# Editing a nanobody against precorrin-2 C20-methyltransferase

The target, an archaeal precorrin-2 C20-methyltransferase: MKLYCVGCGPGDPELLTVRAVNLIRGAEVIFAPTAREGKPSIALSVVEQYVDKAAKAVSLVFPMVKDRESLKDYWRRNADEIASAVRSGKKVVYLTVGDPALYSTWIYIHRELKKSHPDVEVEIVPGVASMFAIANKAKISLAEGDETVAIVPACYDMERVKRTANACDTVIFLKDGRYFDNVISMLGEAGFPDDASIAIAQDVDSEGEILEMTTLADQRGRKGPTEKYFSIMVAKKKSARQQQQQ

The starting nanobody: QVQLVESGGGLVQAGGSLRLSCAASGRTSSIDSMGWFRQAPGKERESVAAISMKINAEHYADSVKGRFTISRDNSKNTVYLQMNSLKPEDTAVYYCAALVVRKGWMVSPTEYWGQGTQVTVSS

Co-folded model of the target and the binder:
Amino acid sequence: MKLYCVGCGPGDPELLTVRAVNLIRGAEVIFAPTAREGKPSIALSVVEQYVDKAAKAVSLVFPMVKDRESLKDYWRRNADEIASAVRSGKKVVYLTVGDPALYSTWIYIHRELKKSHPDVEVEIVPGVASMFAIANKAKISLAEGDETVAIVPACYDMERVKRTANACDTVIFLKDGRYFDNVISMLGEAGFPDDASIAIAQDVDSEGEILEMTTLADQRGRKGPTEKYFSIMVAKKKSARQQQQQ
Amino acid sequence: QVQLVESGGGLVQAGGSLRLSCAASGRTSSIDSMGWFRQAPGKERESVAAISMKINAEHYADSVKGRFTISRDNSKNTVYLQMNSLKPEDTAVYYCAALVVRKGWMVSPTEYWGQGTQVTVSS
Repeated sequence: MKLYCVGCGPGDPELLTVRAVNLIRGAEVIFAPTAREGKPSIALSVVEQYVDKAAKAVSLVFPMVKDRESLKDYWRRNADEIASAVRSGKKVVYLTVGDPALYSTWIYIHRELKKSHPDVEVEIVPGVASMFAIANKAKISLAEGDETVAIVPACYDMERVKRTANACDTVIFLKDGRYFDNVISMLGEAGFPDDASIAIAQDVDSEGEILEMTTLADQRGRKGPTEKYFSIMVAKKKSARQQQQQ
Repeated sequence: QVQLVESGGGLVQAGGSLRLSCAASGRTSSIDSMGWFRQAPGKERESVAAISMKINAEHYADSVKGRFTISRDNSKNTVYLQMNSLKPEDTAVYYCAALVVRKGWMVSPTEYWGQGTQVTVSS
């Protein structure tokens, strides 16, 4: 009895791995996460062209709630449903956007499977995380030499984020741009110089994907309400000039 | 740009049936899924049912499972909600929604909404 967890990459179907495509094409049941009841899974949308017409696609709810017992109940029920499909002898795939190892719902499913369904063998197929896709589109490195990189998934605890940013050479923010002004202010306090290199990747409905290469000072100098939102921001203590010095 | 137009709402007695329709126009080839949400007075908008426009995927809220059926006609860019065994609790404005997911360096979902159609179930 075998379950495949498949990373679907950042969005572009051409950035799926060959193994991911082959597994999706062969799947009889495809599970994918959704944040709330009735909302379709984004991961399913990424891979739709490869899904067999006879395959059954199932969205599993992973709510964003504070109640830890409720969360654990969802995780357990979701894992039980997946295990049931595997035990029926069907070819089963679980999808995640990006890579399963980083901030994915797979983490919770895998934990529950180890606990309640240890007879289900798992194979985890990697995918390209959005942060790597964006770095390469921006034609920047995330780190070189002894440099350290932090990945920050949420900015609600800004003091913790500041301590992290102070200790690192590159910080990658994975949250939307609602905290943009706070993050820009915090970076200055965290030892990022005025000419620190900032890459901001956004998706604007009518404009498509927008990539802005800028500096901390240019963003801090903007006054009044900002309309800027970011989906991913990469902040490097080195300036663009310093990065060109090899 | 996607536009959505709902129809089929009305007044019905408990136990009765209604069929809602939602026609999509504009850039309809970009639509990944369509669905129905509802909002009763003083309550939050909640999901009812959703269907993928491209693959075999349907979803139903627990409160309507077994009673409601979502279906699609891709040749007309239309989805339907067949509502059977209606209860007074089903009284709400029903909104059609469409999801478009841009798939590039990152995934970016955009939701489009219809104007809504009233469904009233008398006891």

The site spans the target's Glu37–Pro40 loop, the helix carrying Ile42 to Glu48, a strand at Ala57, and a surface formed by Pro10, Ile134 and Ala201–Glu209. Numbering is sequential along each chain, not by an antibody scheme.

Every structure and binding verdict here comes from computation, not experiment. Each step edits the best design so far, called the parent. Edited residues are the binder's, and their contact partners are the target's.

## W105Y+M106A

Problem: In CDR3, Trp105 lies against Ile134, Lys137 and Glu209–Leu211, while Met106 touches Ala201 and Gln202. Is the W105Y+M106A variant predicted to be the better binder?

Solution: No, predicted far worse, and the parent stays. No reliable pose emerges. Shrinking two neighbouring side chains may remove an anchor.

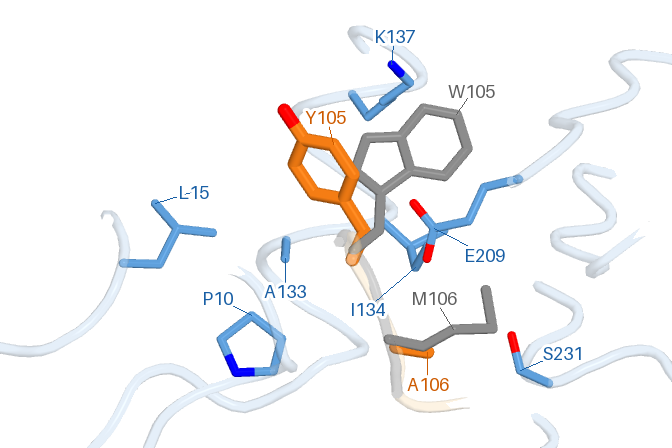
W105Y+M106A near target Ile134, Lys137 and Glu209, with old side chains gray, new ones orange and target residues blue. These views use one predicted model apiece and draw its polar contacts as dashes; the text counts only contacts that most of the models share.

## P109I

Problem: Pro109 in CDR3 rests on Ile42. Is predicted binding impaired by P109I?

Solution: Yes, impaired, so the edit is dropped. Isoleucine still touches Ile42, so the local contacts explain little. Proline's ring may help shape the loop.

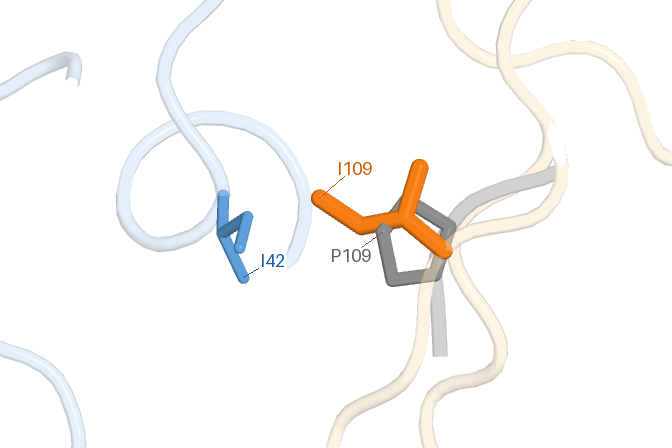
P109I beside target Ile42.

## S52Y+V107P

Problem: Ser52 in CDR2 has no lasting contact. Val107 in CDR3 touches Ile42 and shares a backbone hydrogen bond with Pro10. How does S52Y+V107P rate for predicted binding?

Solution: Beneficial, most likely, and this becomes the parent. Tyr52 reaches Pro40 and Leu44 and hydrogen-bonds to Ser41's backbone. Pro107 gives up the backbone bond but nestles against Pro10, Gly11 and Ile42. Filling a gap and stiffening the loop could each contribute.

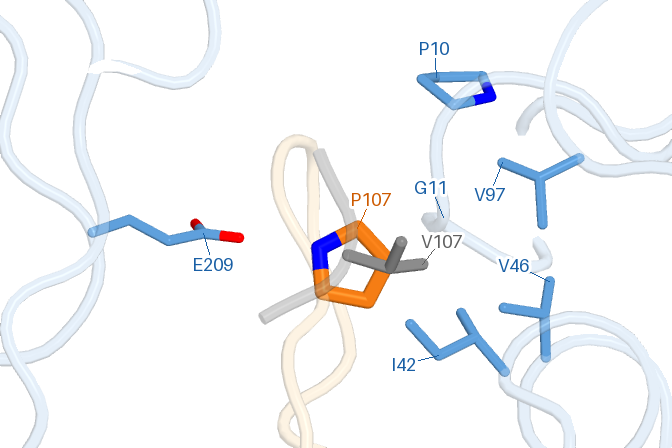
V107P among target Pro10, Gly11 and Ile42.

## R102G

Problem: Arg102 in CDR3 forms a salt bridge with Asp203 and a hydrogen bond to Asp205's backbone. Is R102G predicted to bind better?

Solution: No, predicted worse, and the parent stands. Glycine keeps neither interaction. This acidic patch seems to favor a long, positive side chain.

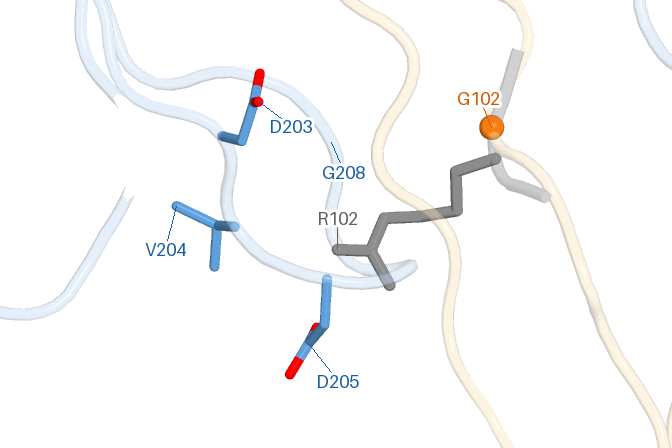
R102G near target Asp203 and Asp205.

## W105Y

Problem: Trp105 contacts Ile134, Lys137, Ala201 and Glu209–Leu211, with hydrogen bonds to Glu209. Does W105Y alone impair predicted binding?

Solution: No, it is roughly preserved, though the edit is not kept. Tyrosine loses the Glu209 bonds but settles against Leu15, Ala133, Ile134 and Lys137. Either aromatic apparently fits, which casts suspicion on M106A in the first step, although that parent differed.

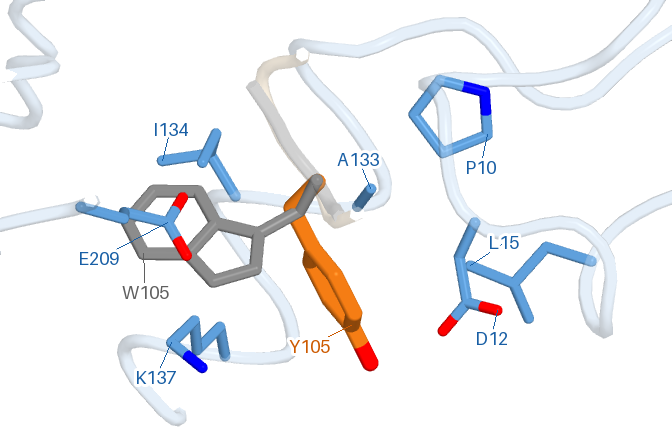
W105Y near target Leu15, Ala133, Ile134 and Lys137.

## M106F+E111Y

Problem: Met106 sits among Ile134, Ala201–Asp203 and Ser231, its backbone bonded to Glu209. Glu111 in CDR3 pairs with Lys39. How does M106F+E111Y rate for predicted binding?

Solution: Harmful, most likely, so neither edit stays. Phe106 keeps much of the packing but loses the Glu209 bond, and Tyr111 only grazes Lys39 and Pro40. The rigid ring or the missing salt bridge could be responsible.

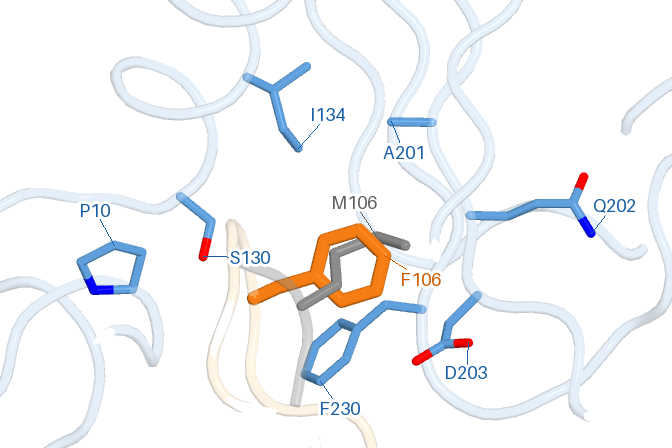
M106F among target Ile134, Ala201, Gln202 and Phe230.

## D32W+E111Y

Problem: Asp32 in CDR1 lies near the similarly charged Glu48, and Glu111 pairs with Lys39. Is D32W+E111Y predicted to be the better binder?

Solution: No, predicted worse, and the parent remains. Trp32 covers Leu44, Ser45 and Glu48 and bonds to Ser41's backbone, but Tyr111 again forfeits its salt bridge. The binder's Lys54 and Asn56 also lose bonds to Glu48 and Ala57 respectively, perhaps because the bulky ring displaces CDR2.

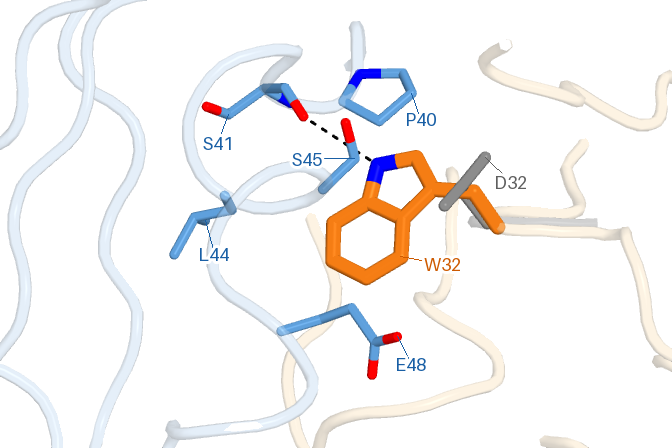
D32W beside target Ser41, Leu44, Ser45 and Glu48.

## L99V

Problem: Leu99 in CDR3 leans on Pro40. Is predicted binding impaired by L99V?

Solution: Not at all; it is enhanced, giving a new parent. Valine still meets Pro40, and the binder's Ala50 now reaches Gly38. The loop may seat differently, but the contacts offer no firm explanation.

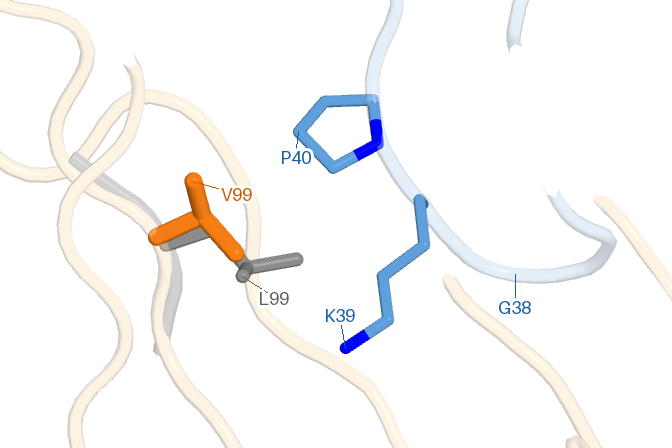
L99V beside target Gly38, Lys39 and Pro40.

## V101M

Problem: Val101 in CDR3 touches Ile42 and Ser45. How does V101M rate for predicted binding?

Solution: Harmful, most likely, so valine stays. Methionine has the same partners, leaving the result unexplained by contacts. A compact, branched side chain may simply fit this helix better.

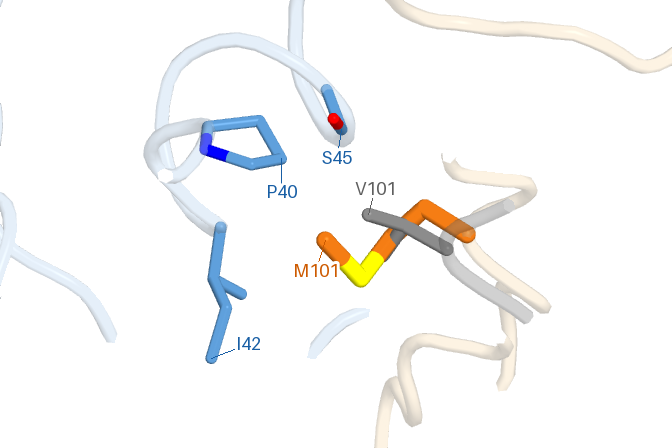
V101M against target Ile42 and Ser45.

## N56K+P109G

Problem: Asn56 in CDR2 hydrogen-bonds to the backbones of Ala55 and Ala57, and Pro109 rests on Ile42. Is N56K+P109G predicted to bind better?

Solution: No, predicted worse, and both edits are dropped. Lys56 loses both bonds and only brushes Lys53, Ala55 and Ala57, while Gly109 hardly reaches Ile42. Weaker strand pairing and a looser CDR3 are both plausible causes.

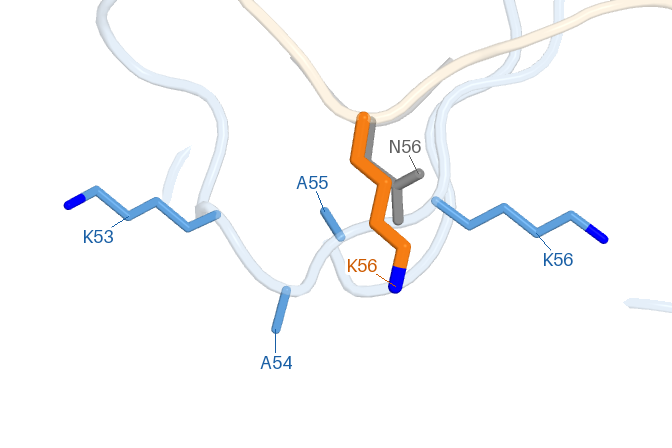
N56K near target Lys53–Lys56.

## S33R+N56M

Problem: Ser33 in CDR1 skims Pro40, and Asn56 bonds to Ala55 and Ala57. Is predicted binding impaired by S33R+N56M?

Solution: Yes, severely, so the parent stays. Arg33 bonds to Gly38's backbone and packs against Gly38 and Pro40, but the binder's Phe37, Ala50 and Tyr52 lose contacts with that loop, suggesting crowding. Met56 keeps only the Ala57 bond. Either edit could be costly.

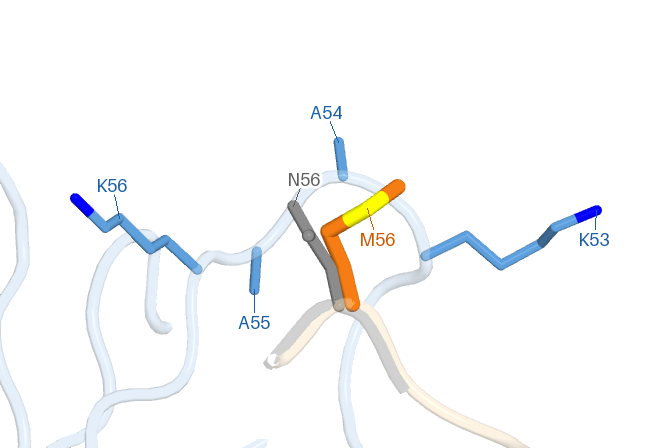
N56M near target Lys53–Lys56.

## V99L+K103N+P107V

Problem: Val99 touches Pro40, and Pro107 touches Pro10, Gly11 and Ile42. Lys103 in CDR3 lies along Pro13, Ser45 and Val46 and pairs with Glu48. How does V99L+K103N+P107V rate for predicted binding?

Solution: Very harmful, most likely, and nothing is kept. The complex has no dependable pose. Two edits restore starting residues, so the short, neutral Asn103 is a suspect, though it is not tested alone.

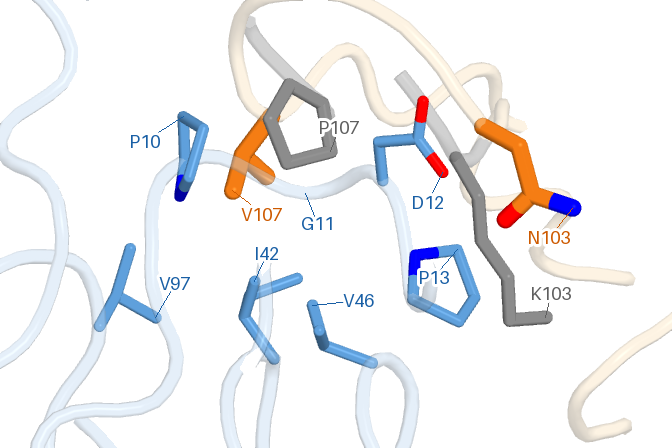
K103N+P107V near target Pro10, Pro13, Ile42 and Val46.

## Y52S

Problem: Tyr52 packs against Pro40 and Leu44 and hydrogen-bonds to Ser59 and Ser41's backbone. Is Y52S predicted to be the better binder?

Solution: No, predicted worse, so tyrosine stays. Serine holds none of these contacts. This single reversal shows that Tyr52 contributes, probably by combining a packing ring with a polar tip.

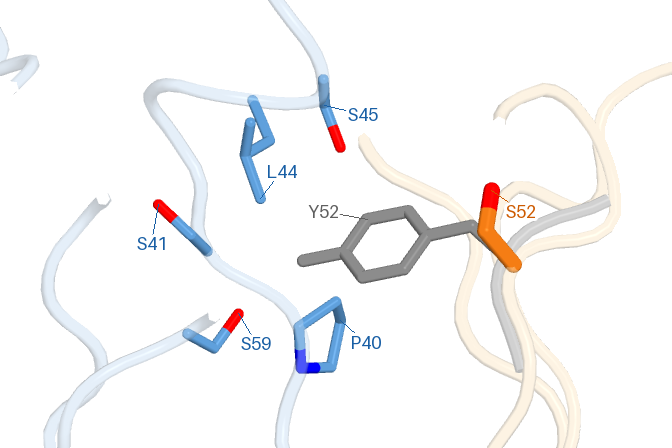
Y52S near target Pro40, Ser41, Leu44 and Ser59.

## R102H+K103L+E111S

Problem: Arg102, Lys103 and Glu111 form salt bridges with Asp203, Glu48 and Lys39 respectively. Is predicted binding impaired by R102H+K103L+E111S?

Solution: Yes, greatly, and the parent stands. His102 and Ser111 lose touch with the target, while Leu103 keeps lysine's packing without its charge. Losing these charge pairs probably explains the drop, though their shares cannot be separated.

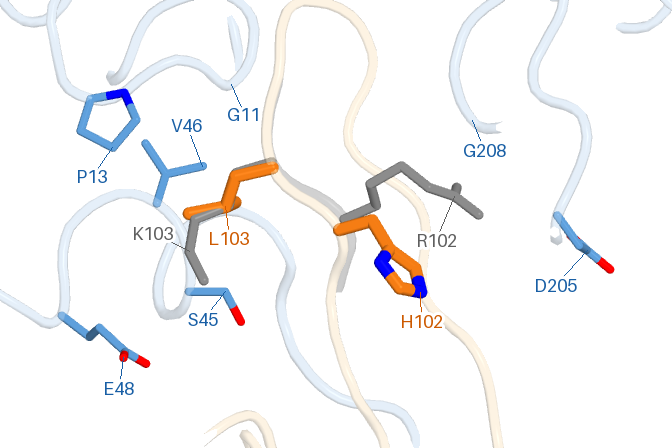
R102H+K103L near target Pro13, Val46, Glu48 and Asp205.

## D32T+V99F+W105Y

Problem: Asp32 sits near Glu48, Val99 touches Pro40, and Trp105 lies against Ile134, Lys137 and Glu209–Leu211. How does D32T+V99F+W105Y rate for predicted binding?

Solution: Strongly beneficial, most likely, and all three are kept. Thr32 removes the like-charge pairing and lightly touches Pro40 and Ser45. Phe99 spans Lys39 and Pro40. Tyr105 packs against Leu15, Ala133, Ile134 and Lys137, its backbone bonded to Glu209. Since W105Y alone was neutral earlier, the gain may come from the other edits or the combination.

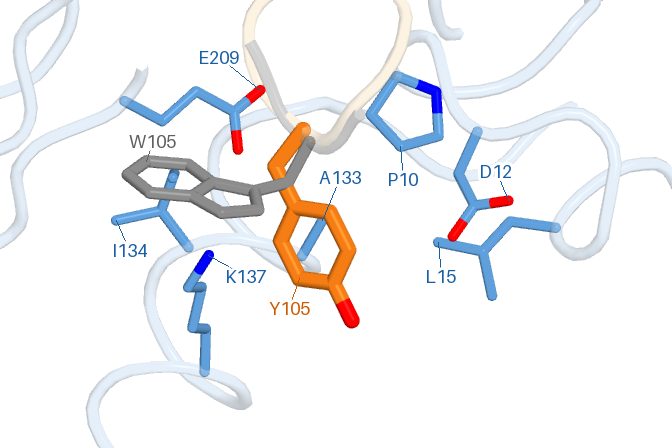
W105Y among target Leu15, Ala133, Ile134, Lys137 and Glu209.

## What this target wants

The best design carries D32T+S52Y+L99F+W105Y+V107P. It has a confidently modelled interface and is predicted to bind far better than the start.

Its sequence: QVQLVESGGGLVQAGGSLRLSCAASGRTSSITSMGWFRQAPGKERESVAAIYMKINAEHYADSVKGRFTISRDNSKNTVYLQMNSLKPEDTAVYYCAAFVVRKGYMPSPTEYWGQGTQVTVSS

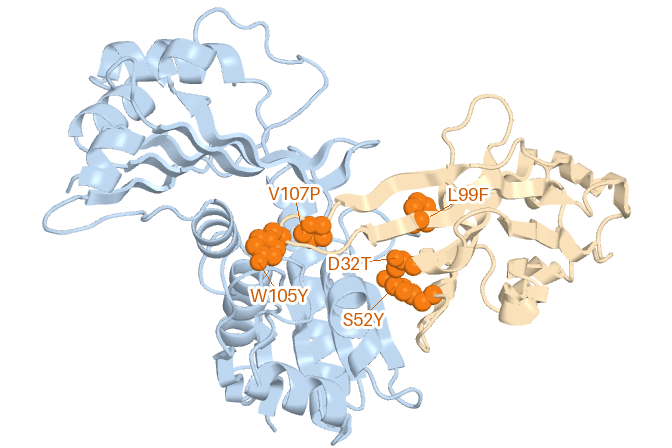
The final complex, with the target pale blue, the binder pale orange and side chains that differ from the start as orange spheres.

The predictions favor a CDR3 that matches the target's charges: Arg102 for Asp203 and, on evidence from combined edits, Lys103 for Glu48 and Glu111 for Lys39. Between them, they favor an aromatic at 105 against Ile134 and Lys137, probably flexible Met106 beside it, and proline at 109. Compact Val101 suits the helix, and Pro107 fits against Pro10, though its own contribution is untested.

In CDR2, they favor Tyr52 against Pro40 and Leu44, and probably Asn56 for bonding to the target's backbone. A small, neutral residue at 32 and a hydrophobic one at 99 accompany the best result, with no simple size rule at 99.

The predictions argue against removing salt bridges, shrinking 105 and 106 together and, more tentatively, adding bulk at 32 or 33, where new contacts come with losses elsewhere.